An antibody Fv against ribosomal protein uL23

A surface that mixes nonpolar side chains, charged groups and exposed backbone poses a double problem: a binder must cover the greasy parts while compensating the polar groups it strips of water. This site on the large ribosomal subunit protein uL23, from the DPANN group, was such a surface, assembled from helices, strands and both ends of the chain.

Target sequence: MIIQYPLSTEKSIRLMESENKLIFVVSPKATKPEIKKEIEQMLKVTVDKVTVLIGADGRKRAYVKFGKDTPAIDVATKLGLM

Starting Fv: VH: EVQLQESGAELMKPGASVKISCKATGYDYTLLGLEWIKQRPGHSLEWIGEILAWIGKTYYNEKVKGKVTFTADASSNTAYMQLSSLTSEDSAVYYCARFDSKKQYWGQGTTLTVSS VL: DIELTQSPATLSVTPGDSVSLSCRASQSVLFLLHWYQQKSHESPRLLIKYASKLASGIPSRFSGSGSGTDFTLSINSVETEDFGVYFCQQRGIGTRTFGGGTKLDIK

Co-folded model of the target and the binder:
Amino acid sequence: MIIQYPLSTEKSIRLMESENKLIFVVSPKATKPEIKKEIEQMLKVTVDKVTVLIGADGRKRAYVKFGKDTPAIDVATKLGLM
Amino acid sequence: EVQLQESGAELMKPGASVKISCKATGYDYTLLGLEWIKQRPGHSLEWIGEILAWIGKTYYNEKVKGKVTFTADASSNTAYMQLSSLTSEDSAVYYCARFDSKKQYWGQGTTLTVSS
Amino acid sequence: DIELTQSPATLSVTPGDSVSLSCRASQSVLFLLHWYQQKSHESPRLLIKYASKLASGIPSRFSGSGSGTDFTLSINSVETEDFGVYFCQQRGIGTRTFGGGTKLDIK
């Protein structure tokens, strides 16, 4: 599974509210299309955009923006994060 | 429709261990996130922790560190909570629960009585 | 640790009265605050999610307000079926915490 775990920090919660995004730690070799596909298939939702970066801890993070009809808070709740 | 069915009431002696089950029906991904909640008689609800089976992670309230272990069996769509080294402070009703953005599901509660 | 303080501990009212129940957090929980009702020998029932959103199947006489640290559950024109204990729960970062509860009794 490409997605390893979600981040649950004050920043990630504020992004959920303000930008309709969730942040995941992902496999180092994961590509944006692979991440988008796995999330869409697992949750049957639409992902608008995936942005990746390497965090200060050396782990690859995916910023996943959901479509307007898919509130990020609802996704987080479905995953057991909230 | 999702339903959570817990195992039956338990009467245990101090020092023993017990395993409480929570079987989900309605759909498979109930094991994606499942929480456990304790309520002693006349007391408030106390969050014990959660299992996120979809990523293989468990999270525990610090107050129950070393007391509680969560497991799950995907083939039977059943989650388990094991309590060890039982004391009278463990006597309570234990709920499993799943929170969804649209609806919340609770088991019926499992009463655990620990008496000497 | 985030602590939730509910007040009053007990509230005695006559059916038809309107009431407000308070929940105060020791630090900001943003909008991640839920309200539950529990009647004797029953599992808790979600009333309000995310501070102000009415849960499915809950009568419109229930409403929630607040954000950050101060939250209120309001019941407009209490009915006999509303007597029981009300809990707030925060679901912010890290742990999830319940308040101590407010018991709503018939006067």
């Amino acid at each position: 599974m490409i997605i390893q775990y979600p981040l649950s920090t004050e920043k990630s919660i504020r992004l959920m509210e303000s930008e309709n995004k969730l942040i995941f730690v992902v496999s180092p070799k994961a590509t944006k299309p692979e991440i988008k596909k796995e999330i869409e298939q697992m949750l049957k939702v639409t992902v608008d955009k995936v942005t990746v970066l390497i965090g200060a801890d050396g782990r690859k993070r995916a910023y996943v923006k959901f479509g307007k009809d898919t509130p990020a808070i609802d996704v987080a709740t479905k995953l057991g994060l909230m | 429709e999702v339903q959570l069915q817990e195992s039956g009431a338990e009467l245990m002696k101090p020092g023993a261990s017990v395993k409480i089950s929570c079987k989900a029906t309605g759909y498979d991904y109930t094991l994606l996130g499942l929480e456990w909640i304790k309520q002693r008689p006349g007391h408030s609800l106390e969050w014990i922790g959660e299992i996120l089976a979809w990523i293989g992670k468990t999270y525990y309230n610090e107050k129950v560190k070393g007391k509680v272990t969560f497991t799950a069996d995907a083939s039977s769509n059943t989650a388990y909570m094991q309590l060890s080294s039982l004391t009278s402070e463990d006597s309570a009703v234990y709920y499993c629960a799943r929170f969804d953005s649209k609806k919340q599901y609770w088991g019926q509660g499992t009463t655990l009585t620990v008496s000497s | 640790d985030i602590e939730l303080t509910q007040s009053p501990a007990t509230l005695s009212v006559t059916p038809g009265d309107s009431v407000s129940l308070s929940c105060r957090a020791s630090q900001s929980v943003l909008f991640l605050l839920h309200w539950y009702q529990q009647k004797s020998h029953e599992s808790p029932r979600l009333l309000i999610k995310y501070a102000s959103k009415l849960a499915s199947g809950i009568p419109s006489r229930f409403s929630g307000s607040g954000s950050g640290t101060d939250f209120t559950l309001s019941i407009n024109s209490v009915e006999t079926e509303d007597f029981g204990v009300y809990f707030c729960q925060q679901r912010g970062i890290g742990t999830r915490t319940f308040g101590g509860g407010t018991k709503l009794d018939i006067k």

All structures and binding outcomes here were computed, and none was measured. Binder residues carry H: or L: for the heavy or light chain, target residues have no prefix, and numbering is sequential along each chain.

In the starting model, H:W54 lay against M1, I3, P6, M42 and L79, while the light chain covered I13, I73 and M82. H:R98, L:R91 and L:R96 formed hydrogen bonds to the target backbone between K78 and M82.

The first step, S to P at position H:101, likely favored complex formation. Serine had touched only D74, whereas proline also reached T77 and K78. Its compact, rigid ring probably fitted the nonpolar parts of these helical side chains, and the mutant became the working design.

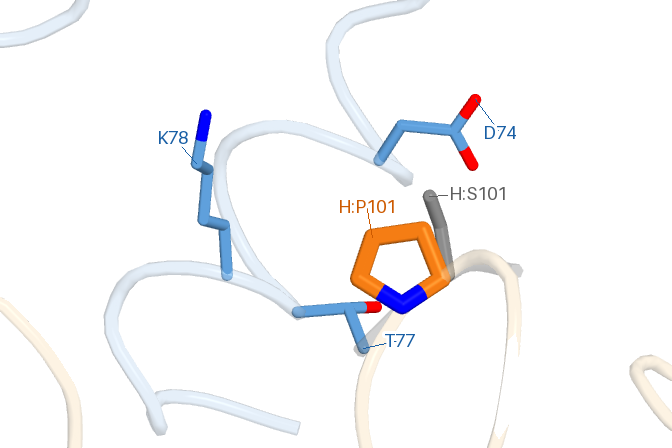
S to P at position H:101, with the old side chain gray, the new one orange, and target residues D74, T77 and K78 blue. Only one of the repeated predictions is pictured each time, with dashes for its possible hydrogen bonds; a bond that most other predictions lack is treated as absent in the text.

In the mutant combining L to N at position H:32 with R to Y at position H:98, predicted binding was preserved. Asparagine largely gave up leucine's contact with K78, but H:Y29 moved against that residue, and tyrosine at H:98 kept the hydrogen bond to its backbone. These changes may have balanced out, and neither mutation was kept.

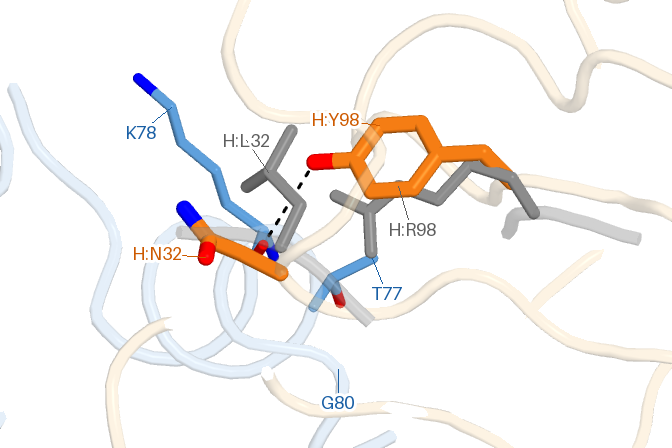
L to N at position H:32 and R to Y at position H:98, with T77, K78 and G80.

Against the working design, F to A at position H:99 together with I to L at position L:93 likely won on binding. Leucine added S8 to the existing contacts with T9, E10 and I13, and L:Y50 gained M82. Alanine surrendered most of phenylalanine's contact with T77, H:P101 also left T77, and H:R98 lost its bond to K78. The gain could not be assigned to either mutation, and both were carried forward.

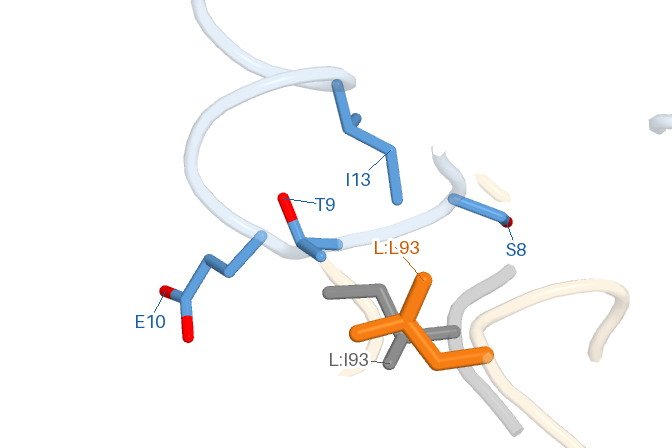
I to L at position L:93, with S8, T9, E10 and I13.

Bearing L to Y at position H:52 and Y to F at position L:50, the binder was predicted to bind far less strongly. No reliable arrangement of the complex emerged, and the pair was dropped. H:L52 had rested on G80, while L:Y50 had touched I73 and M82 and hydrogen-bonded to T77. Crowding at G80 or removal of the tyrosine hydroxyl could have been responsible.

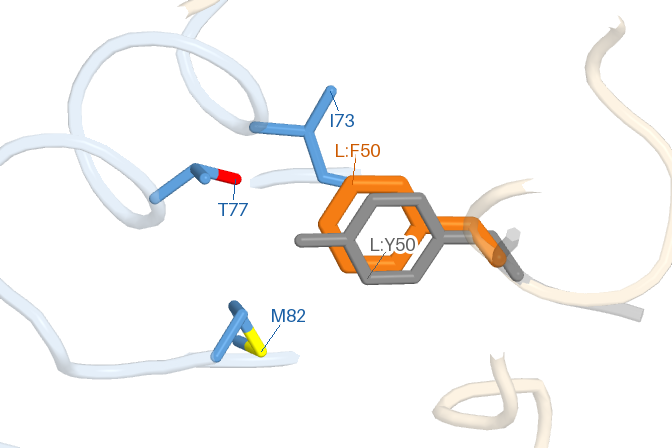
Y to F at position L:50, with I73, T77 and M82.

Changing P to H at position H:101 seemed to diminish modelled affinity. Histidine retained D74 but lost K78, leaving the same limited contact that serine had made. This supported the idea that proline's shape suited the helix, and proline stayed.

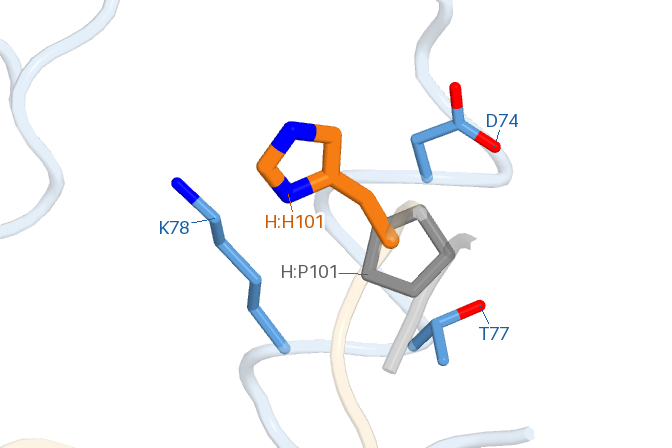
P to H at position H:101, with D74, T77 and K78.

Pairing L to G at position H:52 with P to R at position H:101 was predicted to disfavor complex formation severely. The model gave no dependable placement, so the new contacts were unknown. Glycine removed the side chain that had covered G80, and arginine would have brought bulk and positive charge near K78. Either might have done the damage, and both were discarded.

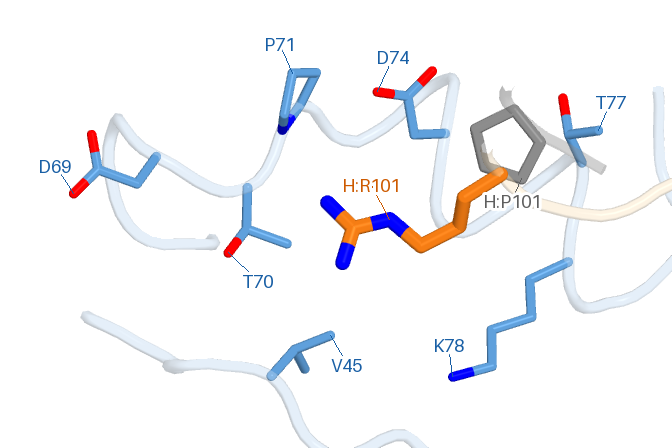
P to R at position H:101, with target residues including D74, T77 and K78.

With W to D at position H:54, computed binding was greatly diminished. Tryptophan had contacted M1, P6, M42 and L79 and hydrogen-bonded to the L79 backbone, whereas aspartate merely grazed M1. The binder shifted, separating H:L52 from G80 and L:L93 from T9 and breaking the bond from L:R91 to M82. A small anion could apparently replace neither the broad nonpolar face of the indole nor its hydrogen-bond donor, and tryptophan was retained.

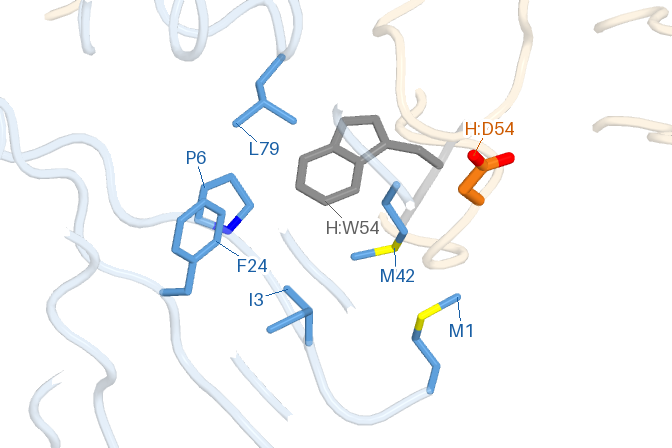
W to D at position H:54, with M1, I3, P6, F24, M42 and L79.

Compared with the working design, L to M at position H:32 plus L to I at position H:52 likely lost on binding. Methionine only skimmed K78 and its surroundings, where leucine had made firm contact. Isoleucine still met G80, however, and nearby binder residues gained contacts with I3, P6 and G80. The contacts did not clearly explain the loss, and the pair was set aside.

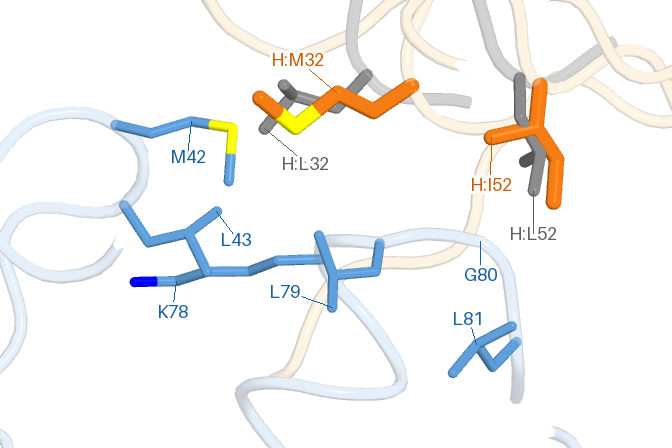
L to M at position H:32 and L to I at position H:52, with M42, L43 and K78 through L81.

Carrying R to V at position L:91, the binder was expected to bind about as strongly as before. Valine stayed against M82 but could not bond to its backbone. H:W54 gained I3 and F24 and L:F31 gained I73, while L:L93 lost T9 and I13. The hydrogen bond thus appeared dispensable or compensated, and the working design was unchanged.

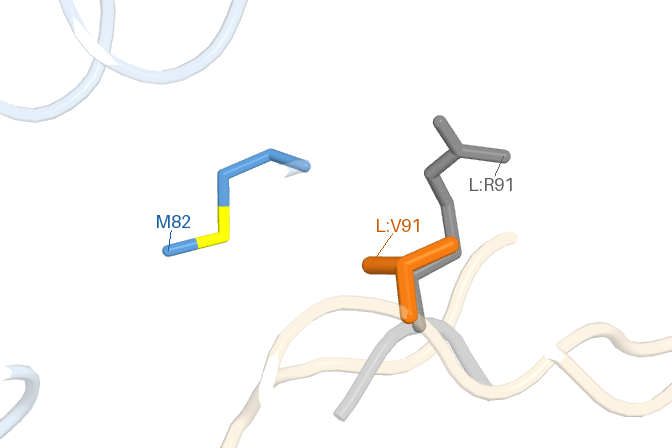
R to V at position L:91, with M82.

The mutation F to Y at position L:31 seemed to leave predicted affinity intact. Both rings lay against I13 and E17, suggesting that the shared aromatic surface did the work. Hydrogen bonds appeared from H:R98 to K78 and from the L:G92 backbone to S8, while L:L93 lost E10. With no net benefit, tyrosine was not adopted.

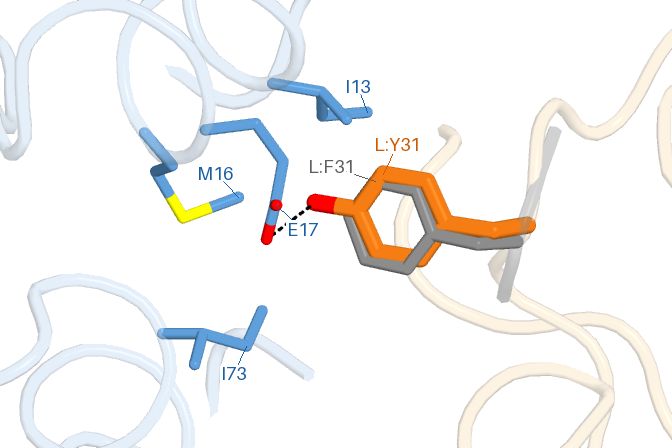
F to Y at position L:31, with I13, M16, E17 and I73.

Changing G to S at position H:33 likely favored complex formation. Glycine had made no steady contact, and serine only brushed K78, L79 and G80. However, H:W54 gained I3 and F24, and H:R98 recovered its bond to the K78 backbone. The benefit may have come indirectly from a steadier loop, although similar contacts had appeared earlier without a gain. Serine entered the working design.

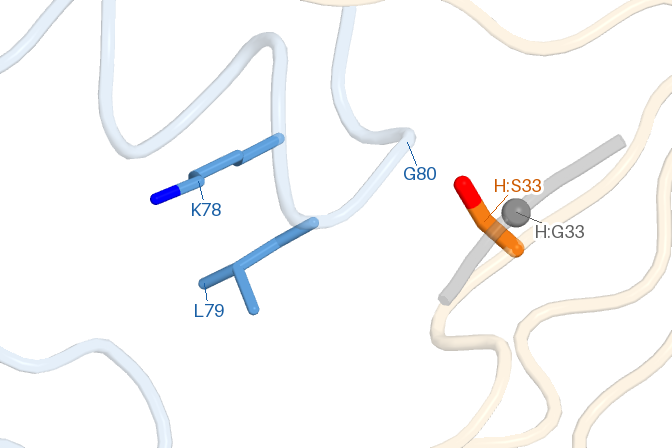
G to S at position H:33, with K78, L79 and G80.

In the mutant with K to M at position H:57, modelled binding was maintained. Lysine had made glancing contact with Q4 and Y5, and methionine did so with Y5 alone. Charge apparently mattered little at this edge of the interface, and lysine remained.

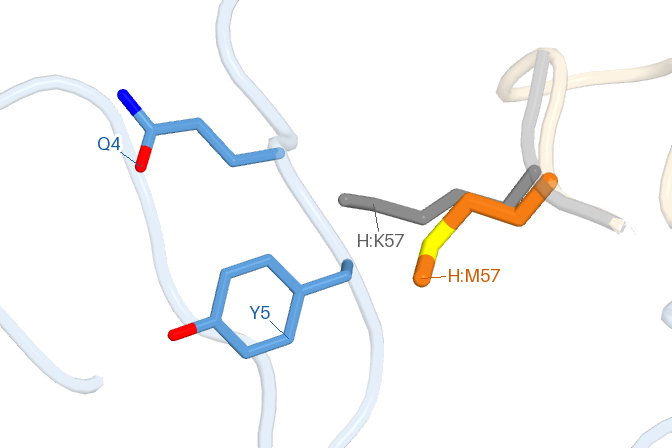
K to M at position H:57, with Q4 and Y5.

Against the working design, R to F at position L:96 likely lost on binding. Arginine had hydrogen-bonded to the backbone of G80 and L81 and leaned on M82, whereas phenylalanine scarcely reached any of them. This exposed backbone probably needed a donor, which a phenyl ring could not supply. The mutation was rejected.

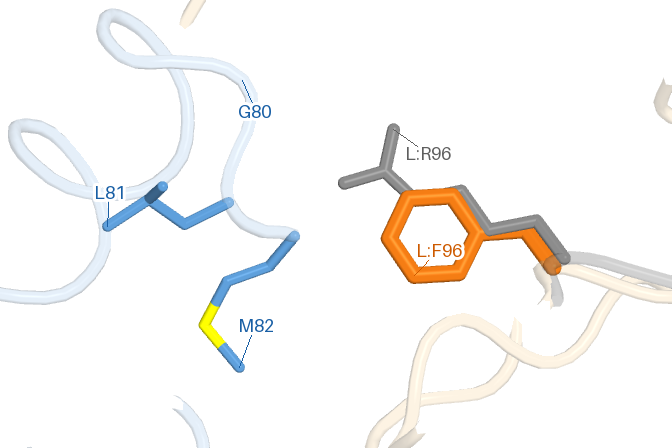
R to F at position L:96, with G80, L81 and M82.

Bearing L to M at position H:34, the binder had essentially unchanged predicted affinity. Neither side chain made lasting contact with the target, which plausibly explained the neutral exchange. Leucine was kept.

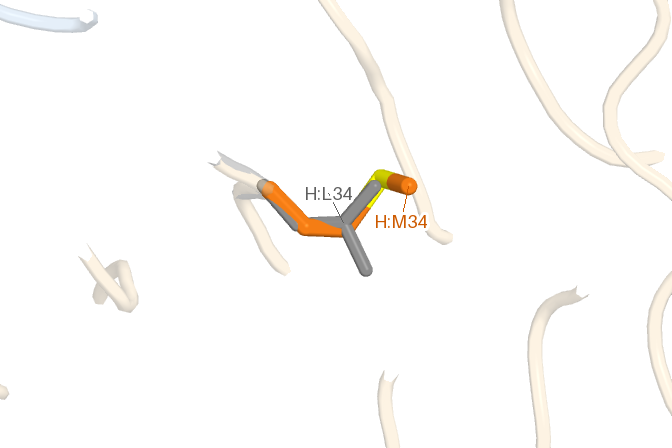
L to M at position H:34, with no target residue close enough to be drawn.

Combining K to M at position H:57 with L to V at position L:93 seemed to leave computed affinity intact. Methionine now settled on Y5, while the shorter valine kept T9 but lost I13. New contacts of H:Y29 and H:L32 with K78, and of H:I55 with P6, may have offset that loss. Neither mutation was carried forward.

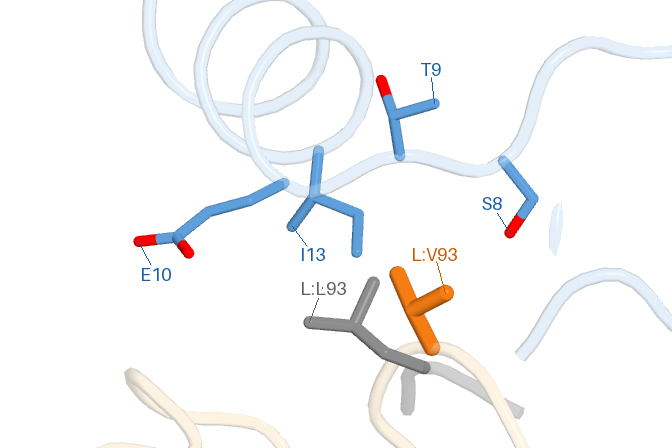
L to V at position L:93, with S8, T9, E10 and I13.

The mutation L to I at position H:32 likely left complex formation unaffected. Leucine, which by then rested on M42, gave way to an isomer that touched K78 and L79. One patch of contact was apparently traded for a comparable one, and leucine stayed.

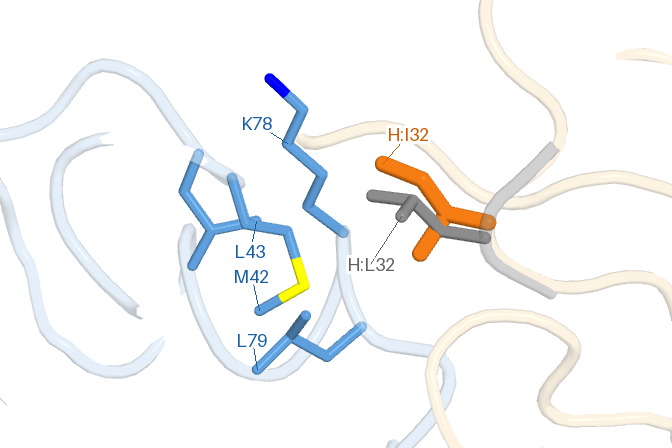
L to I at position H:32, with M42, L43, K78 and L79.

With S to N at position H:33, predicted binding was diminished. Asparagine bonded to the K78 backbone and pressed against L79, both of which serine had only brushed, but H:R98 lost its hydrogen bond and its packing at K78. The larger side chain may have displaced a more useful partner, and serine was retained.

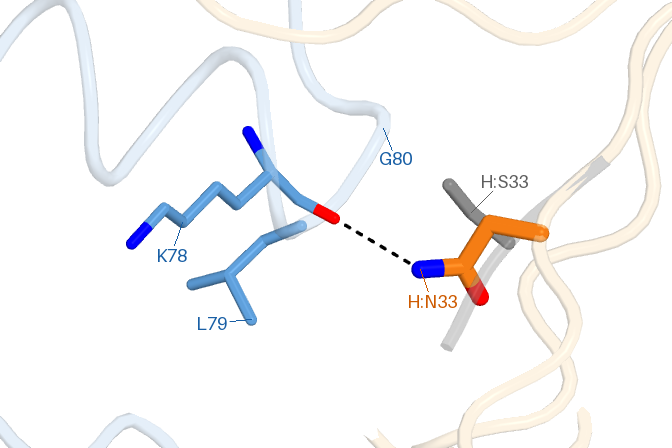
S to N at position H:33, with K78, L79 and G80.

The best design overall carried G to S at position H:33, F to A at position H:99, S to P at position H:101 and I to L at position L:93. It was predicted to bind far better than the starting Fv, and its interface was modelled with confidence.

Final Fv: VH: EVQLQESGAELMKPGASVKISCKATGYDYTLLSLEWIKQRPGHSLEWIGEILAWIGKTYYNEKVKGKVTFTADASSNTAYMQLSSLTSEDSAVYYCARADPKKQYWGQGTTLTVSS VL: DIELTQSPATLSVTPGDSVSLSCRASQSVLFLLHWYQQKSHESPRLLIKYASKLASGIPSRFSGSGSGTDFTLSINSVETEDFGVYFCQQRGLGTRTFGGGTKLDIK

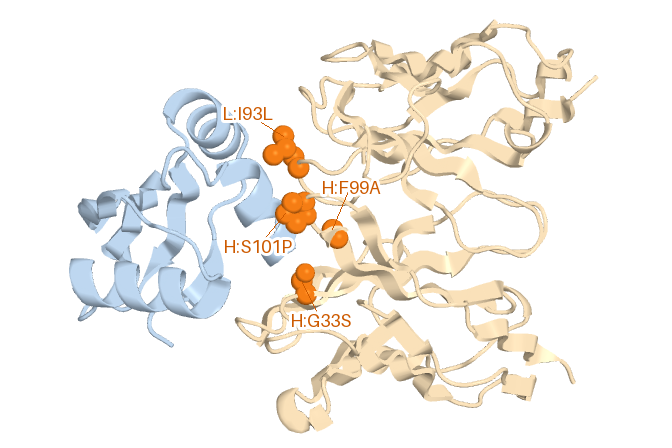
The whole final complex, with the target pale blue, the binder pale orange, and side chains that differ from the start as orange spheres.

The predictions favored tryptophan at H:54 for the nonpolar patch of M1, I3, F24, M42 and L79, and a hydrogen-bond donor such as arginine at L:96 for the backbone of G80 and L81. They also preferred proline at H:101 against D74 and K78, and a small serine at H:33 that left H:R98 in contact with K78. Around these, nonpolar light-chain residues covered I13, I73 and M82. Support for H:L52, L:Y50, H:A99 and L:L93 came only from paired mutations, although every pair that altered H:52 fared worse.

Positions H:32, H:34, H:57, L:31 and L:91 each tolerated a substitution without predicted gain. The changes to avoid were a small charged residue in the tryptophan's place, loss of the donor at L:96, and bulkier side chains at H:33 or H:101.